Student: How can a binder grip a site that mixes greasy patches and small hydroxyl groups on a beta sheet with charged side chains and an arginine-bearing loop? That is the problem posed by this PaaI family thioesterase from Methanomicrobiales.

The target sequence is: MTSYLDRLRAEGEGANPFFAMTGTKVVRMDGGVGELSVEVGSGFCNGEGWVQGGLYAALADEAIVLAIYQTLGEDETIATITESTSFLRGVNAGSLRAVGRVVKRGRRVIFGEGQVFDGDGKLCTITTASYAVSTR

The starting minibinder, 92 residues long, is: MNDLKLEYEVEEKDGETTYTFIFTFINEDGNKVRLEEPLLLKDDDDDPLTEEDIDDFLEGVAHVLKRFGFSDEEELKRILEEVREVLEKELN

A model of the two together, with the target as the first chain:
């Protein structure tokens, strides 16, 4: 069975349709860290010209998942239970970088945290999330 | 400073019990925050809830509460003990 990380290594971003659709690039998926980058323009913006808030949460979730998969056994899967996001700074365009890590890898529940930064390295959002662990 | 509120809901279905812990507080910026943290348990005797499972869950909950602006360490400790007391019913 080929893991999600193995598919990303072999196939690149095409292994994740969300990455392919948005132009998201994997910057790092080792050392307990998941890191993504994406260039955003008007197509990602809400009606007021700011990057849509859901994008930050989606990037953070994907970055956390890259970190989680580094800790999963071959027969384990996860499902998102809850995510909470603090929106601290918005952008209209430019680079976004999402960094995810595992906060606590419990047997039943994994807690993760993701942060999204703008092109100047300023923090845009903090996301915490929990994931149920299942076998298979 | 005594505005952290804990509620919880329990659902038992198809051999599984789900606890959903609900935390409500006012953060340091004066904003009301509501956070939910579910824990799913199987009622199967082959994989009972352990003390370590509870410890792990509480550690994650503590992190979330702090990241969303809860800073009173004594109140945090008290609330986490309340969560533990609820879950300890499941140890036996």
């Amino acid at each position: 069975m080929t893991s999600y990380l193995d598919r990303l290594r072999a196939e690149g971003e095409g292994a994740n349709p969300f990455f392919a659709m948005t132009g998201t690039k994997v910057v790092r998926m080792d050392g307990g860290v998941g890191e993504l980058s994406v260039e955003v323009g008007s197509g990602f913006c809400n009606g007021e010209g700011w990057v849509q808030g859901g994008l930050y949460a989606a990037l953070a979730d994907e970055a956390i998942v890259l970190a989680i998969y580094q800790t999963l056994g071959e027969d384990e899967t996860i499902a998102t239970i809850t995510e909470s996001t603090s929106f601290l700074r918005g952008v209209n365009a430019g680079s976004l970088r999402a960094v995810g890590r595992v906060v606590k890898r419990g047997r039943r529940v994994i807690f993760g945290e993701g942060q999204v930064f703008d092109g100047d390295g300023k923090l845009c959002t903090i996301t915490t999330a929990s994931y149920a662990v299942s076998t298979r | 400073m005594n505005d952290l509120k804990l509620e919880y809901e329990v659902e038992e279905k198809d051999g599984e019990t789900t606890y959903t812990f609900i935390f409500t507080f006012i953060n340091e910026d004066g904003n009301k925050v509501r956070l939910e943290e579910p824990l799913l348990l199987k009622d199967d005797d082959d994989d009972p809830l352990t003390e370590e499972d509870i410890d792990d869950f509480l550690e994650g909950v503590a992190h979330v509460l702090k990241r969303f602006g809860f800073s009173d360490e004594e109140e945090l400790k008290r609330i986490l003990e309340e969560v533990r007391e609820v879950l300890e019913k499941e140890l036996n």

Tutor: It has to match each patch. The binder's Asp47, Asp53, Asp56 and Glu59 form salt bridges with a basic group of target residues, Lys104, Arg107 and Arg108. Its first helix lays Phe57, Val64 and Phe68 on the sheet, while its third strand meets target Ile81. All structures and binding changes here are computed predictions, not laboratory measurements. Each mutant is built on and compared with the reference, the best design so far.

Student: What does Glu36Thr do in the third strand?

Tutor: It ranks about level with the starting design, which remains the reference. Either side chain only grazes target Thr82, so little seems to be at stake.

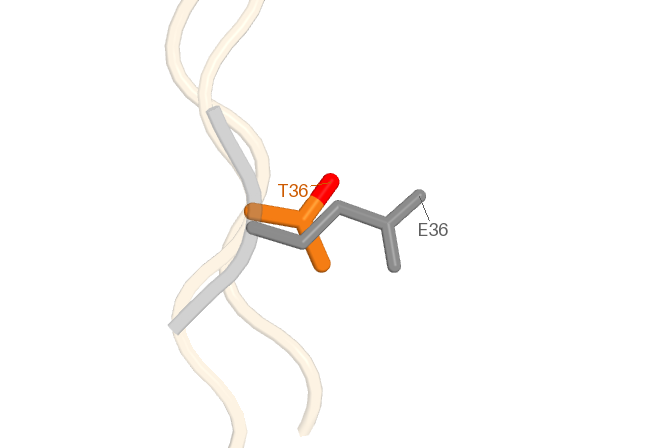
Glu36Thr, with no target residue near enough to draw; close-ups show the old side chain in gray, the new in orange and target residues in blue. Throughout, dashed lines are the polar contacts of just the one model drawn; the discussion ignores those that don't recur across predictions.

Student: And Asp47Asn, in a binder loop?

Tutor: It scores about the same and is not kept. The salt bridge to target Arg107 becomes a hydrogen bond, and the backbone hydrogen bond to Arg108 survives. This particular charge appears dispensable.

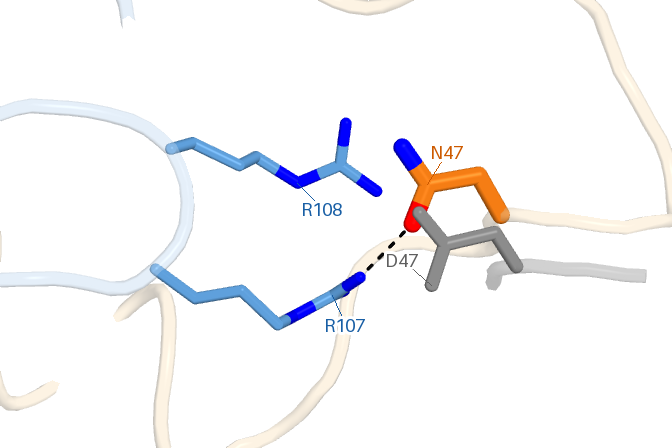
Asp47Asn beside target Arg107 and Arg108.

Student: What about Gly60Met with Phe68Leu, in the first helix?

Tutor: That mutant ranks far lower. In the reference, Gly60 skims target Phe111, and Phe68 rests on target Ser84, Thr85 and Thr128. The mutant has no reliable predicted placement, so its contacts cannot tell us which mutation is responsible.

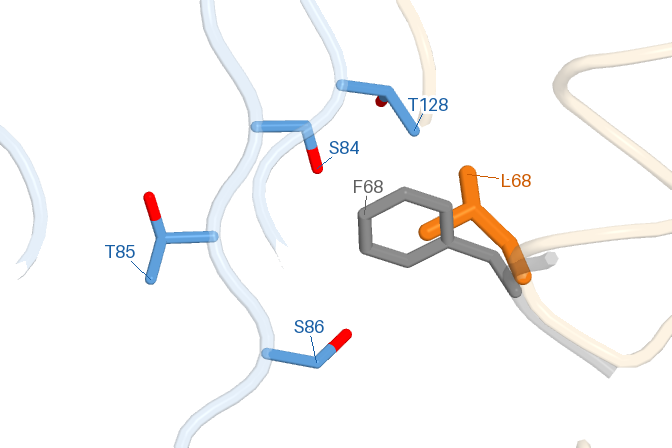
Phe68Leu with target Ser84, Thr85, Ser86 and Thr128.

Student: How does Pro48Asn with Val64Leu fare?

Tutor: It scores below the reference. Loop residue 48 keeps its backbone hydrogen bonds to the target arginines, and leucine, like valine, sits against target Phe111 and Thr128. Binder Glu37 gains hydrogen bonds to target Thr82 and Ser130, while binder Phe68 loses target Thr85. The larger leucine may nudge the helix, but the contacts give no clear explanation.

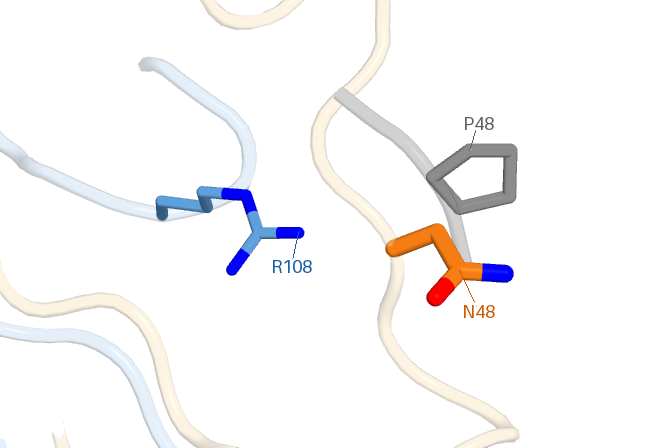
Pro48Asn next to target Arg108.

Student: And Glu59Gln with Gly60Phe?

Tutor: The pair is predicted to destabilize the complex greatly, leaving no trustworthy bound arrangement. Glutamine lacks the charge that Glu59 pairs with target Lys104, and a ring replaces the tiny glycine facing target Phe111. Lost attraction and crowding are both plausible causes.

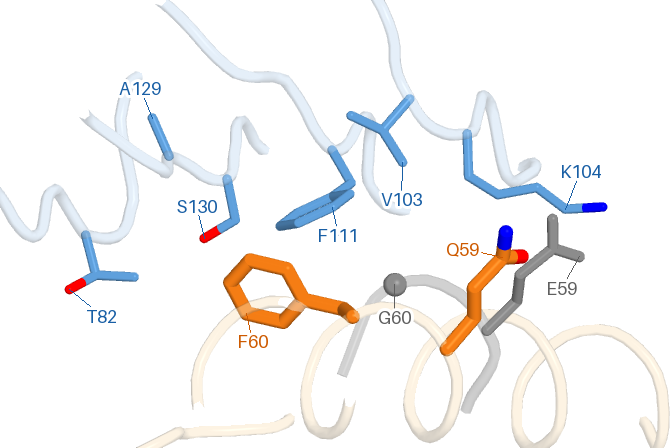
Glu59Gln and Gly60Phe amid target residues including Val103, Lys104 and Phe111.

Student: What happens with Pro48Met and Phe57Gly?

Tutor: They are expected to hurt badly, and the binder can no longer be placed with confidence. Phe57 normally leans on target Phe111. Glycine removes that ring and tends to loosen helices, while losing proline may relax the loop that bonds to the target arginines. Either could contribute.

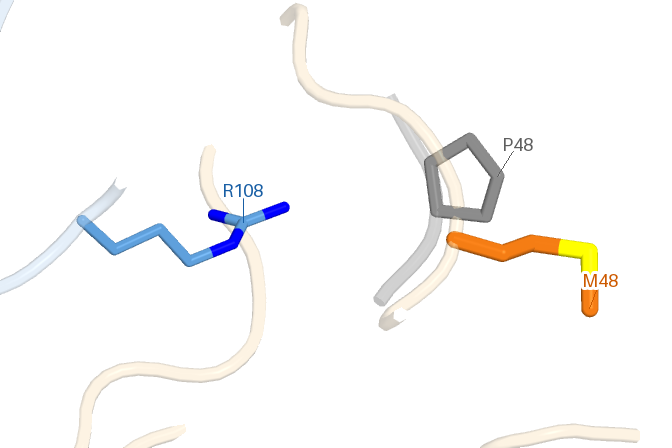
Pro48Met near target Arg108.

Student: How about Glu37Met with Arg67Tyr?

Tutor: This scores far below the reference, again without a dependable bound structure. Glu37 only brushes target Thr82, Phe111 and Ser130 beforehand, while Arg67, on the first helix, covers target Ile126 and Thr128 and forms a salt bridge with Glu113. Rigid tyrosine may fit poorly, or methionine may suit the hydroxyl groups badly.

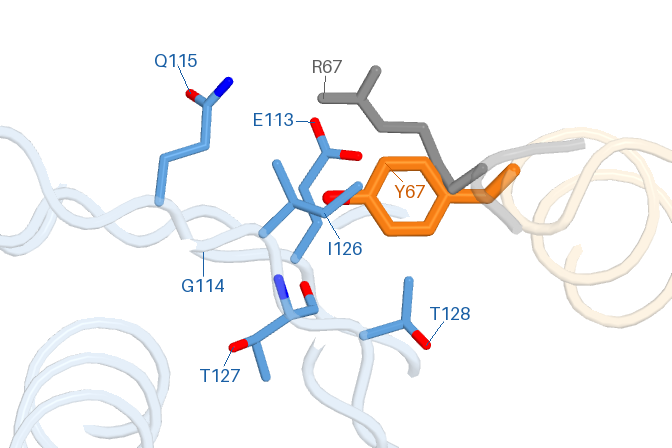
Arg67Tyr with target residues including Glu113, Ile126 and Thr128.

Student: What do Pro38Ala and Leu40Pro do in the third strand?

Tutor: They rank higher, and this mutant becomes the reference. Pro40 takes over the packing against target Ile81, which Leu40 hardly reached and Ala38 now only grazes. Binder Glu37 also gains hydrogen bonds to target Thr82 and Ser130 and settles against Phe111. Moving the proline may seat the strand better, though the credit belongs to the pair.

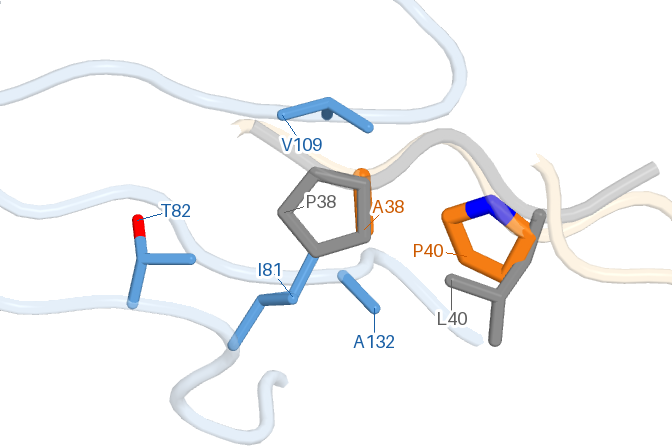
Pro38Ala and Leu40Pro with target Ile81, Thr82, Val109 and Ala132.

Student: From there, what about Glu36Ser with Pro40Val?

Tutor: It ranks lower. Position 36 stays marginal to target Thr82, but Val40 loses target Ile81 and merely skims Arg108. Losing the proline's nonpolar contact is the likelier cause, although it is not isolated.

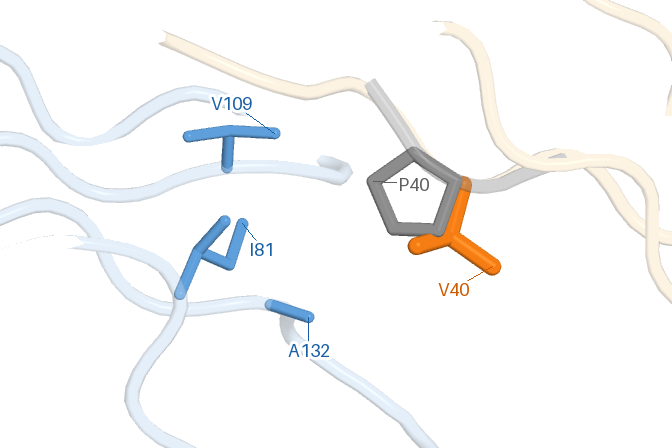
Pro40Val with target Ile81, Val109 and Ala132.

Student: And Pro48Ala with Leu49Tyr in the loop?

Tutor: These are expected to hurt. The backbone hydrogen bonds from 48 persist, and tyrosine lies against target Arg108 as leucine does. However, binder Leu39 and Leu41 both lose their hold on that arginine, suggesting that the altered loop disturbs the packing around it.

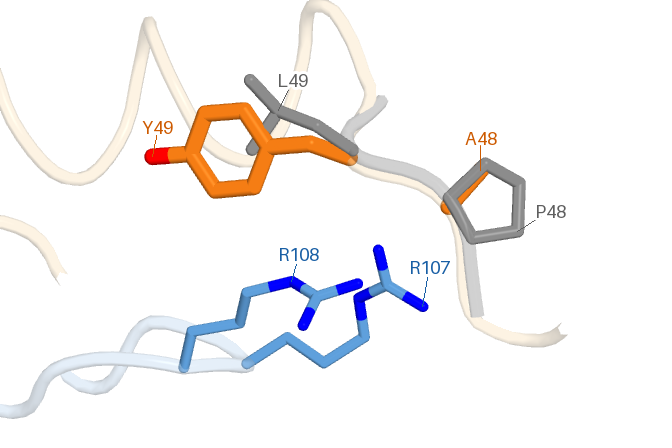
Pro48Ala and Leu49Tyr beside target Arg107 and Arg108.

Student: What does Arg67Val do?

Tutor: It is predicted to stabilize the complex and is carried forward. Valine gives up target Glu113, salt bridge included, but keeps Ile126 and Thr128. An exposed salt bridge often barely repays the cost of shedding water and ordering a long side chain, so a compact nonpolar residue may cover this patch more cheaply.

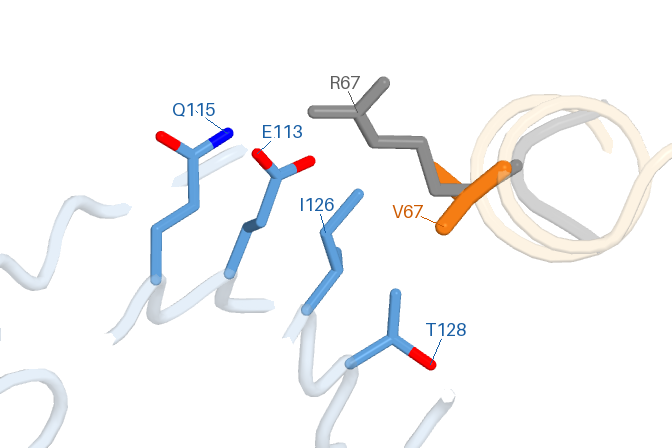
Arg67Val with target Glu113, Gln115, Ile126 and Thr128.

Student: And Gly60Met by itself?

Tutor: It scores far below the new reference. Methionine presses on target Phe111, which glycine scarcely meets, but binder Glu37 loses that ring, and binder Leu39 and Leu49 lose target Arg108. Glycine probably allows a close approach that a side chain obstructs.

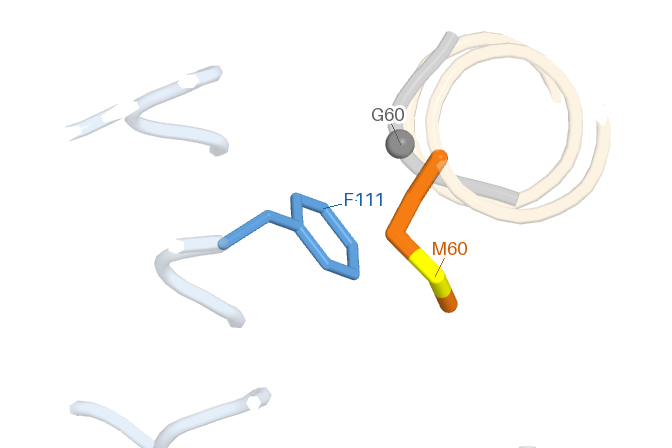
Gly60Met beside target Phe111.

Student: How does Phe68His with Ile79Val compare?

Tutor: It scores above the reference and replaces it. Histidine retains phenylalanine's packing against target Ser84, Thr85 and Thr128, trades packing for a hydrogen bond at Ser86, and adds hydrogen bonds to Thr128 and the Ser84 backbone. A polar ring plausibly suits this hydroxyl-rich patch. Position 79, in the binder's second helix, has no lasting target contact either way, though an indirect contribution remains possible.

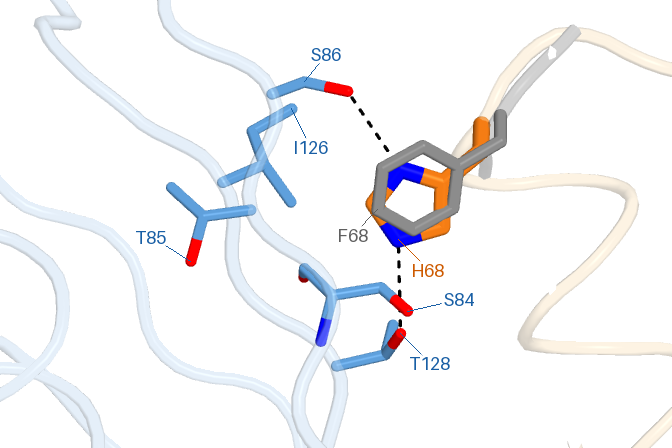
Phe68His with target Ser84, Thr85, Ser86, Ile126 and Thr128.

Student: What about Asn27Asp with Glu28Asp?

Tutor: The ranking is essentially unchanged, so the reference stands. These positions, in the binder's second strand and the following loop, do not steadily engage the target before or after.

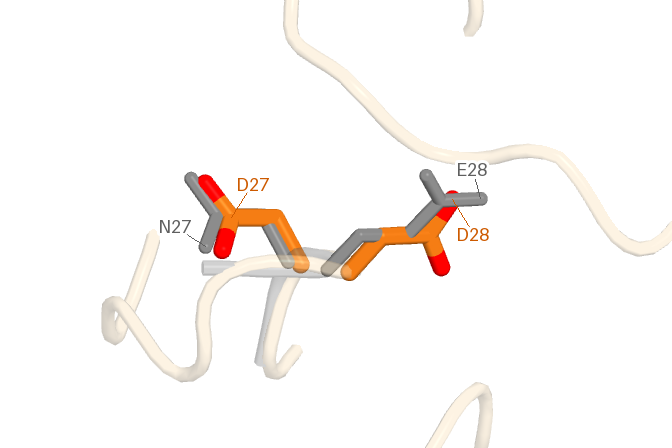
Asn27Asp and Glu28Asp, with no target residue close enough to draw.

Student: And Glu28Asp with Glu75Gln?

Tutor: They are expected neither to help nor to hurt, and are not kept. Like 28, position 75 in the second helix makes no persistent target contact with either side chain.

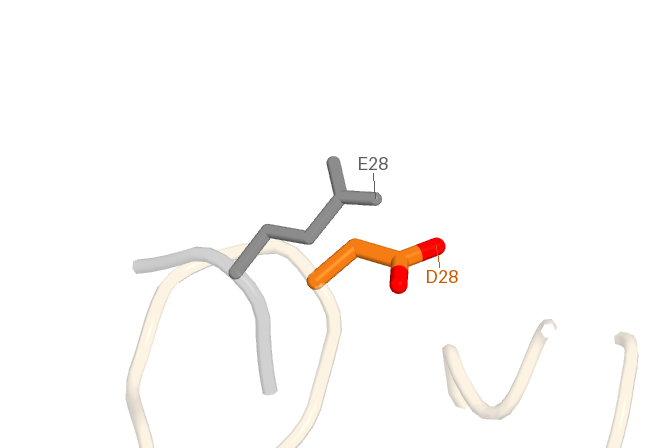
Glu28Asp, with no target residue in drawing range.

Student: What comes of Glu37Ser with Asp56Phe?

Tutor: It ranks far lower. Phe56 spreads over more of the target, adding Arg105, Val109 and Phe111, but forfeits aspartate's salt bridge to Lys104. Ser37 loses the hydrogen bonds to target Thr82 and Ser130 and the contact with Phe111. Target Arg108 also loses binder Leu39 and its salt bridge to binder Asp47. The added packing apparently cannot make up for these losses.

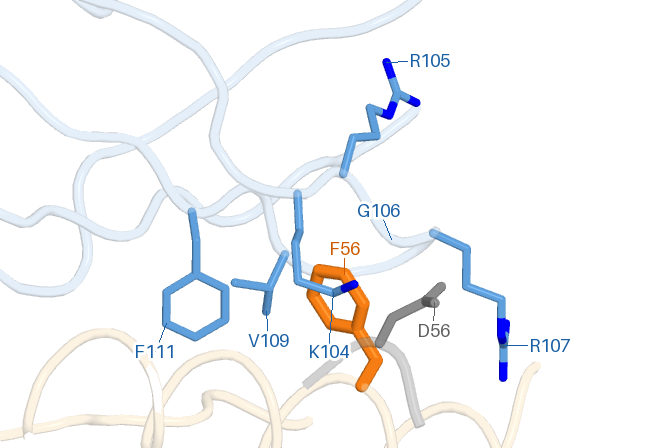
Asp56Phe with target residues including Lys104, Arg105, Val109 and Phe111.

Student: And Leu49Thr with Gly60Ser?

Tutor: That pair is predicted to destabilize the complex severely. The shorter Thr49 hardly reaches target Arg108, where leucine packs, and binder Leu39 loses it too. Ser60 now meets target Phe111, while binder Glu37 loses that ring and its hydrogen bond to target Ser130. The resemblance to Gly60Met suggests even serine is too large, but the mutations are not separated.

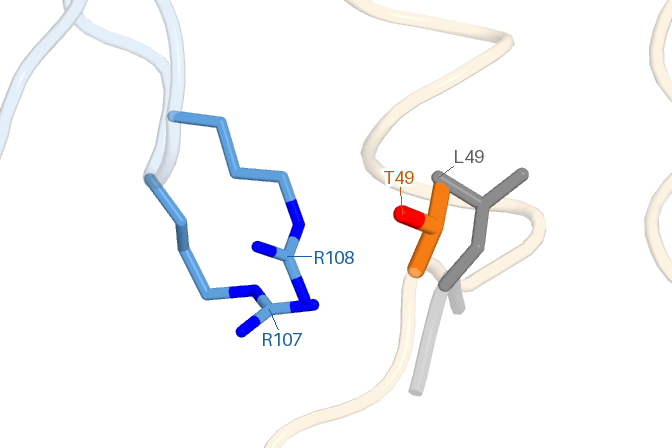
Leu49Thr beside target Arg107 and Arg108.

Student: Which design is best overall?

Tutor: The one carrying Pro38Ala, Leu40Pro, Arg67Val, Phe68His and Ile79Val. It ranks far higher than the start, with a confidently predicted interface.

Its sequence is: MNDLKLEYEVEEKDGETTYTFIFTFINEDGNKVRLEEALPLKDDDDDPLTEEDIDDFLEGVAHVLKVHGFSDEEELKRVLEEVREVLEKELN

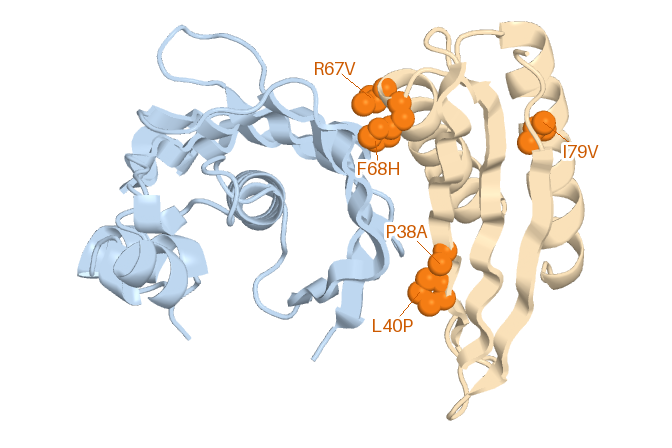
The whole final complex, with the target pale blue, the binder pale orange and side chains that differ from the start as orange spheres.

Student: So what does this target want from a binder?

Tutor: The predictions favor a binder with acids at 53, 56 and 59 facing the target's Lys104, Arg107 and Arg108, while 47 can be aspartate or asparagine. Binder leucines 39, 41 and 49 surround target Arg108, and the backbone at 47 and 48 bonds to the arginine loop.

On the sheet, they favor Ala38 with Pro40 near target Ile81, and Glu37 reaching target Thr82 and Ser130. The binder's helix offers nonpolar Phe57 and Val64 to target Phe111, His63 to target Val103 and Glu113, compact Val67 to target Ile126 and Thr128, and a hydrogen-bonding ring, His68, to the serines and threonines.

They favor keeping glycine at 60, and disfavor added bulk there. With less certainty, because those mutations come in pairs, they also argue against tyrosine at 67 and against giving up Glu37, Pro40, Leu49, Asp56 or Phe57.